Client: How does an antibody grip a surface crowded with carboxylates, with hydrophobic side chains scattered among them? My target is a predicted nucleotidyltransferase from Cyclobacteriaceae, possibly one domain of it.

Target sequence: MKTGLSKEVWNEITEVFEKFTKINQVILFGSRAMGNFREGSDIDLAVKGDHIVLKDLLDIEVALEDLELIYKIDLVDFNKINNPELQAHIDRVGMVVYSKKMNKIDTTSLKTS

Starting Fv: VH: QVQLVQSGAEVKKPGASVKVSCKASGYTFTDYLLHWVRQAPGQGLEWMGWINPLSGETNYTQMFQGRVTMTRDTSISTAYMEVSRLRSDDTAVYYCARGPAEPGQRGGLGVWGKGTTVTVSS VL: QSALTQPPSASGSPGQSVTISCTGTSSDIGQFRSVSWYQQHPGKAPKLMIYEVSKRPSGVPDRFSGSKSGNTASLTVSGLQAEDEADYYCSSKVGRAVRVFGGGTKLTVL

Consultant: Burying carboxylates costs them their water, so a binder generally must offer hydrogen bonds or positive charges while covering the greasy patches. All structures and binding effects here are predictions from evaluating modelled interfaces, not measurements. HC and LC mark the binder's heavy and light chains, each numbered sequentially; residues without a prefix are the target's.

Client: What does HC R106W do in CDR-H3?

Consultant: The mutant ranks about level with the start. Arginine lies against A63, D66 and L67, whereas tryptophan turns to V16 and K19, apparently trading one patch for another. The start remains the current lead.

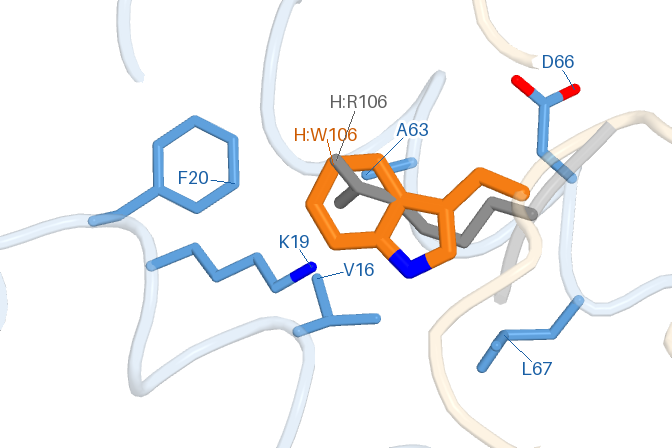
HC R106W near V16, K19, A63, D66 and L67, with the old side chain gray, the new one orange and target residues blue. In every panel, a dashed line is a polar contact in that particular model; the text goes by what most predictions agree on, which may be fewer bonds.

Client: And HC Y32F, in CDR-H1?

Consultant: Predicted binding is essentially unchanged, and the mutation is not kept. Removing the hydroxyl costs hydrogen bonds to E8 and E12, but the ring still meets E8 and L69, suggesting that the hydroxyl is dispensable.

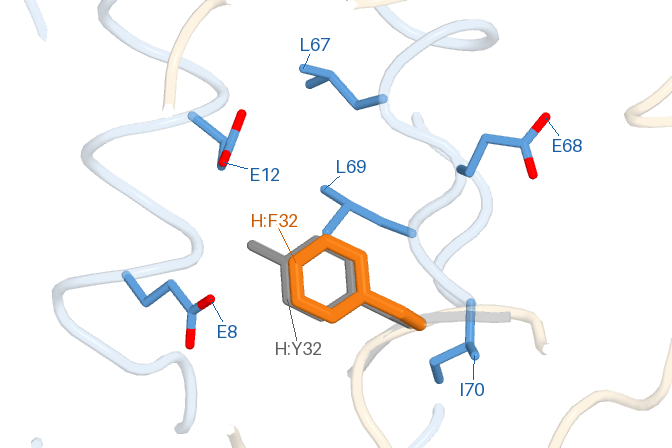
HC Y32F beside target E8, E12 and L69.

Client: What about HC G107Y in CDR-H3?

Consultant: It is strongly disfavored by the calculation. The glycine backbone hydrogen-bonds to the backbone of D66, while the mutant cannot be placed reliably on the target. There may be no room for a ring.

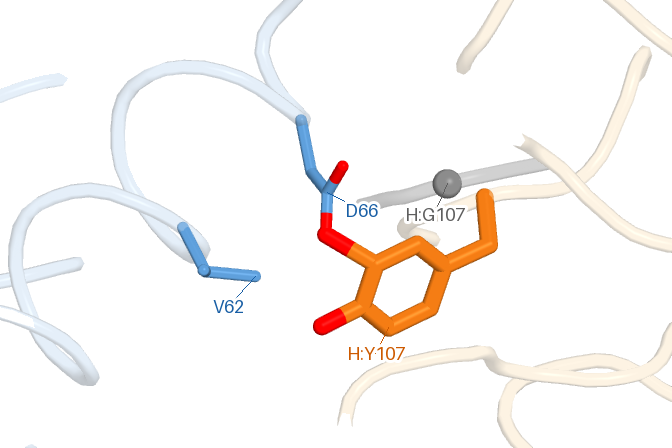
HC G107Y with target V62 and D66.

Client: What does HC P103N do in the same loop?

Consultant: The calculation shows no real preference, so proline stays. It sits against E15, whereas asparagine only grazes N11, E12 and E15, suggesting a peripheral contact.

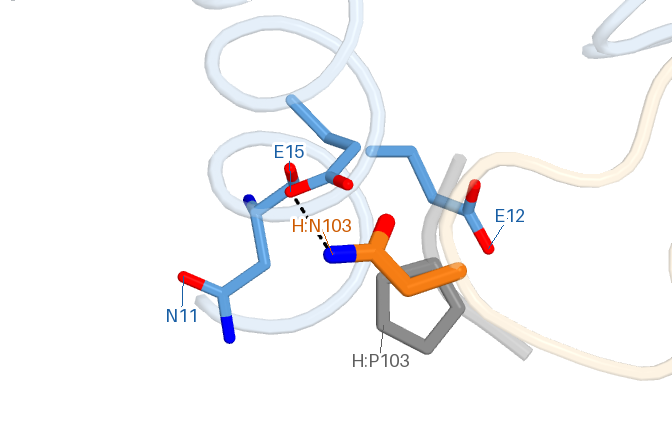
HC P103N near target N11, E12 and E15.

Client: How does HC N52H fare in CDR-H2?

Consultant: It ranks far lower than the current lead. Asparagine rests against I70; with histidine, no dependable binding geometry emerges. The larger side chain may crowd that spot.

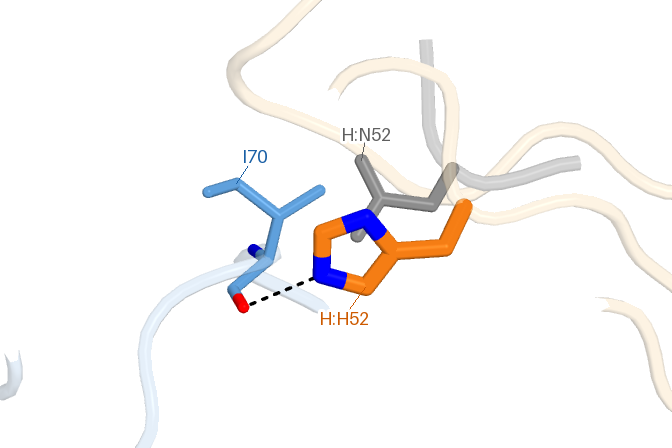
HC N52H beside target I70.

Client: Suppose HC L33Y, HC R106W and LC F32Y come together?

Consultant: The ranking hardly moves, and none is kept. HC Y33 preserves the backbone bond to E68 and adds contact with L69. Tryptophan now spans E15, V16 and K19 as well as arginine's old patch. Neither ring at LC 32, in CDR-L1, engages the target steadily. Broader contact evidently need not bring a gain.

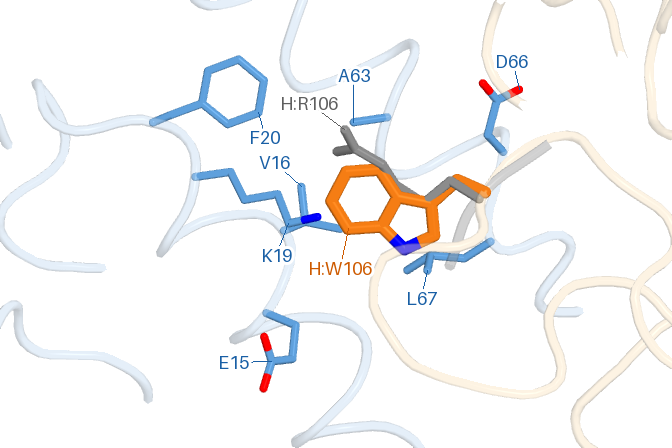
HC R106W among target E15, V16, K19, A63, D66 and L67.

Client: What of HC D31F in CDR-H1, with LC K93N and LC A97Y in CDR-L3?

Consultant: This mutant is predicted to bind more weakly. HC F31 keeps the backbone bond to I70 but loses hydrogen bonds to S6 and Y71. LC N93 replaces salt bridges to D66 and E68 with a hydrogen bond to D66. LC Y97 gains packing against E65 and E68, which perhaps cannot repay those polar losses.

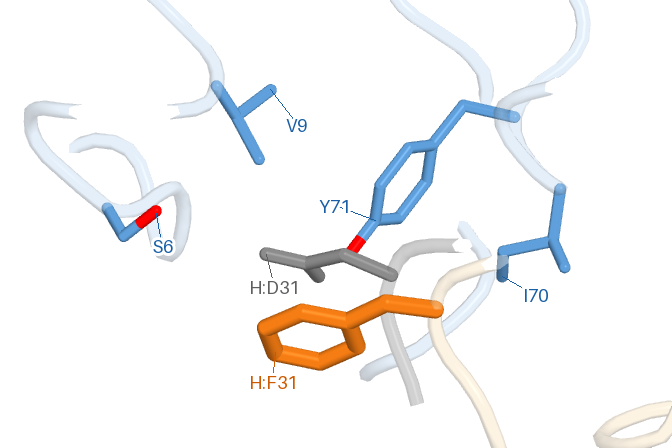
HC D31F with target S6, V9, I70 and Y71.

Client: And HC D31S, HC R106W and LC R99K?

Consultant: The modelled interface improves greatly, making this the current lead. Serine keeps the bonds to I70 and Y71 while removing a negative charge near an acidic surface. Tryptophan adds V16 and K19 to arginine's patch, and lysine preserves the E68 salt bridge from CDR-L3. LC K93 also gains one with E65. Reduced repulsion and wider packing may cooperate, but no single mutation can be credited.

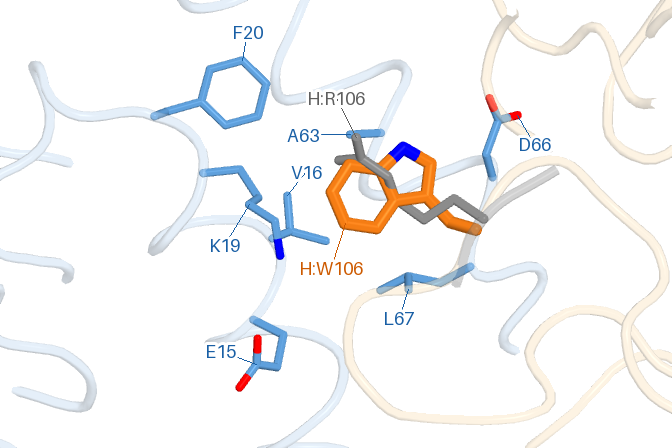
HC R106W amid target V16, K19, A63, D66 and L67.

Client: On that background, what do HC Y27T, HC P53Q and HC P100V do, one in each HC CDR?

Consultant: They are predicted to destabilize the complex severely. The first two positions have little target contact before or after. Valine only brushes E12 and L67, where proline was seated, and HC Y32 loses its packing against E8 and its hold on E12. Altered loop shapes could be responsible.

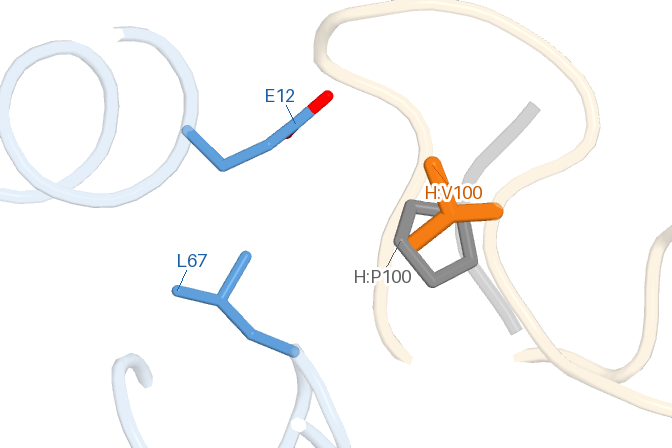
HC P100V near target E12 and L67.

Client: How about HC Y32K, HC P100G and LC S34I?

Consultant: That combination ranks far below the current lead. Lysine forms a salt bridge with E12 but gives up tyrosine's E8 contacts, glycine leaves E12 and L67, and isoleucine in CDR-L1 reaches V62 where serine skimmed D66. A new charge pair seemingly cannot offset lost packing or added flexibility.

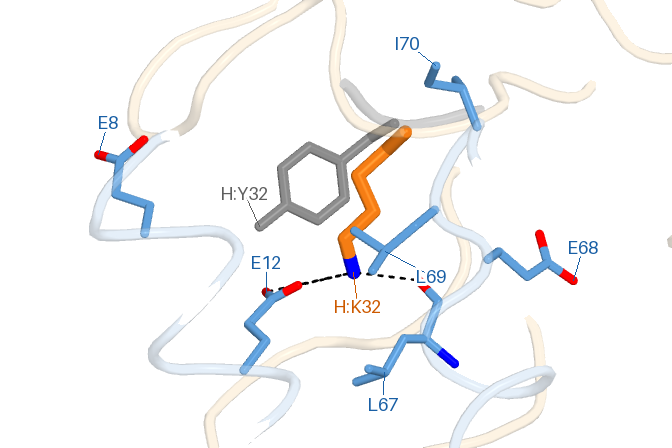
HC Y32K with target E8, E12, L67 and L69.

Client: What happens with HC L33F, LC K93R and the reversion HC W106R?

Consultant: The modelled interface deteriorates. Phenylalanine contacts L69 and I70 but loses the backbone bond to E68. HC R106 retains only L67 from tryptophan's broad footprint. LC R93 still pairs with E65 and D66, so the HC changes look the likelier causes.

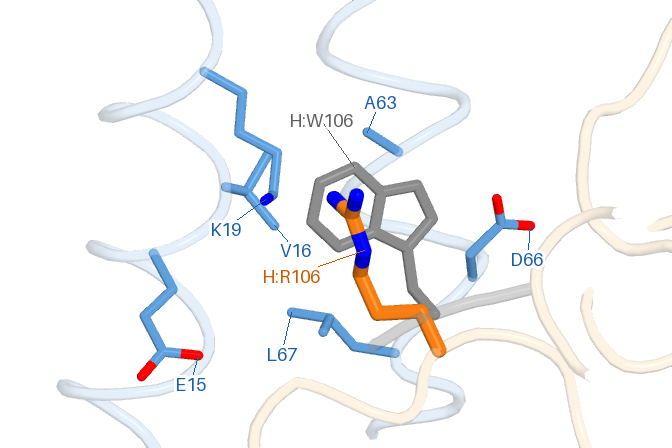
HC W106R near target V16, K19, A63, D66 and L67.

Client: And HC P100M alone?

Consultant: It is predicted to bind more tightly and becomes the current lead. Its own contacts do not explain this: proline lies against E12 and L67, while methionine scarcely reaches E12. Elsewhere HC L33 gains I70, HC W106 gains E15 and LC F32 gains V62, although the backbone bond between HC G107 and D66 goes. The loop may settle differently.

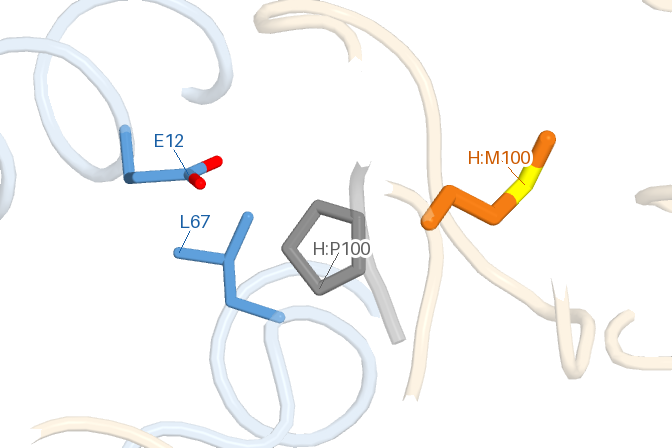
HC P100M beside target E12 and L67.

Client: What does HC Y32E do from there?

Consultant: The calculation disfavors it heavily. Tyrosine's contacts with E8, E12 and L69 give way to a faint touch on I70. The binder shifts, and CDR-H1 loses its backbone bonds to E68 and I70. Repulsion from E8 and E12 probably compounds the loss of the ring.

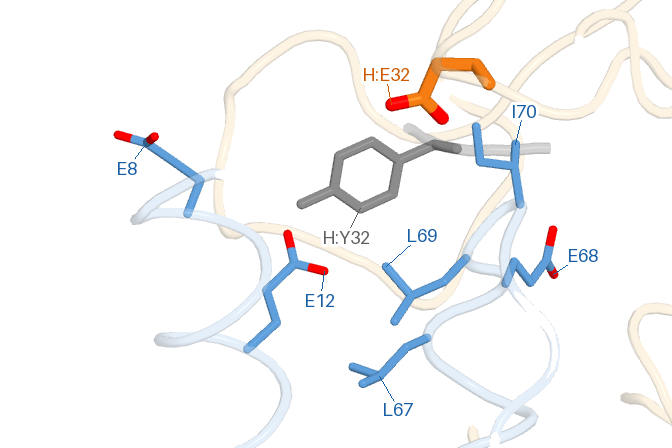
HC Y32E among target E8, E12, L69 and I70.

Client: What about HC S31N, HC R98L and LC S34A?

Consultant: Predicted binding is much weaker. Asparagine keeps the I70 backbone bond, but alanine loses serine's hydrogen bond to D66, and leucine removes a positive charge near E12. HC W106 also parts from E15, V16 and K19, so HC R98 may help position CDR-H3, though this mutant does not isolate it.

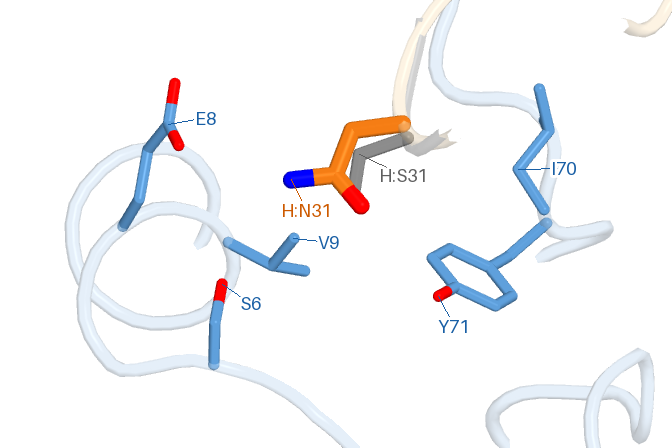
HC S31N with target S6, E8, V9, I70 and Y71.

Client: And HC Y32N with LC A97R and LC K99H?

Consultant: This mutant ranks lower. Asparagine only skims L67 through I70, without tyrosine's packing, and histidine reduces the E68 salt bridge to a hydrogen bond. Arginine, unlike alanine, bonds to the backbone of L69 and Y71, apparently too little compensation.

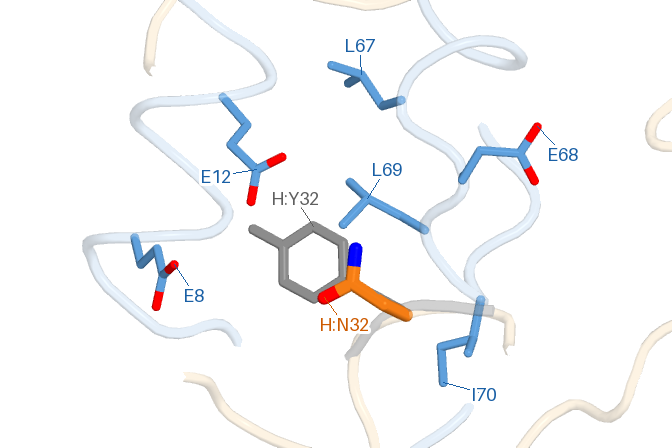
HC Y32N near target E8, E12 and L67 through I70.

Client: How does HC G99P fare in CDR-H3?

Consultant: The modelled interface deteriorates sharply. Proline presses against E68, which glycine hardly contacts, and the loop gains bonds to E12 and D66. However, HC Y32 loses packing with E12, HC L33 with I70 and LC F32 with V62. Proline's constrained backbone may distort the wider fit.

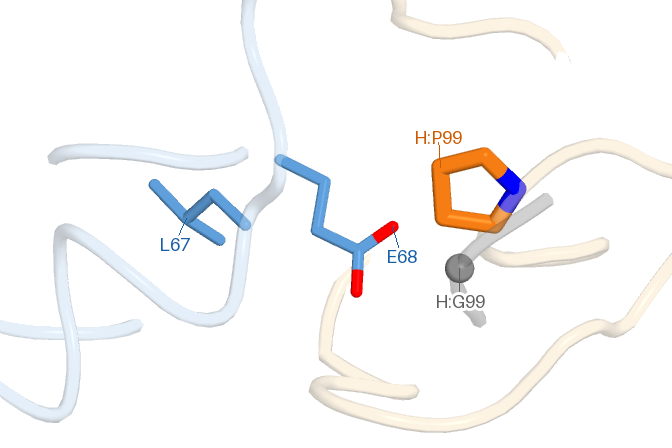
HC G99P beside target L67 and E68.

Client: Which design comes out best overall?

Consultant: The one carrying HC D31S, HC P100M, HC R106W and LC R99K. It ranks far above the start, with a confidently predicted interface.

Final Fv: VH: QVQLVQSGAEVKKPGASVKVSCKASGYTFTSYLLHWVRQAPGQGLEWMGWINPLSGETNYTQMFQGRVTMTRDTSISTAYMEVSRLRSDDTAVYYCARGMAEPGQWGGLGVWGKGTTVTVSS VL: QSALTQPPSASGSPGQSVTISCTGTSSDIGQFRSVSWYQQHPGKAPKLMIYEVSKRPSGVPDRFSGSKSGNTASLTVSGLQAEDEADYYCSSKVGRAVKVFGGGTKLTVL

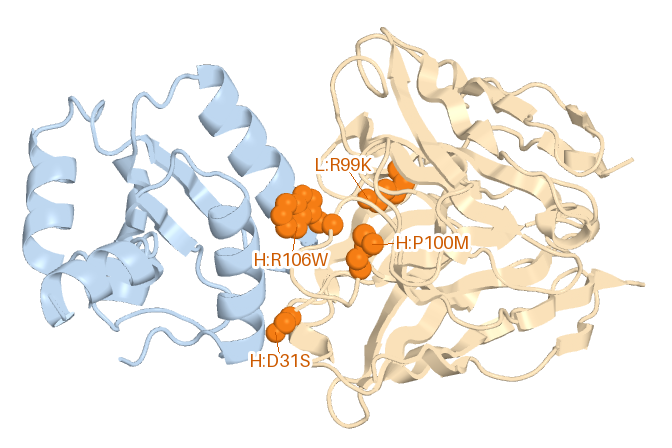
The whole final complex, with the target pale blue, the binder pale orange and side chains that differ from the start as orange spheres.

Client: So what does this target want from a binder?

Consultant: The predictions favor backbone pairing from HC S31 and HC L33 to I70 and E68, an aromatic ring at HC 32, and compact HC N52 against I70. Tryptophan at HC 106 covers the patch around V16 and L67, though it is favored only in combination, and methionine at HC 100 seems to help indirectly. The carboxylates are met by positive LC K93 and LC K99 and by hydrogen bonds from HC T28, HC H35 and LC S34. The calculation argues against an acid at HC 32, histidine at HC 52, tyrosine replacing HC G107, proline replacing HC G99, and combinations that strip positive partners from the acidic surface.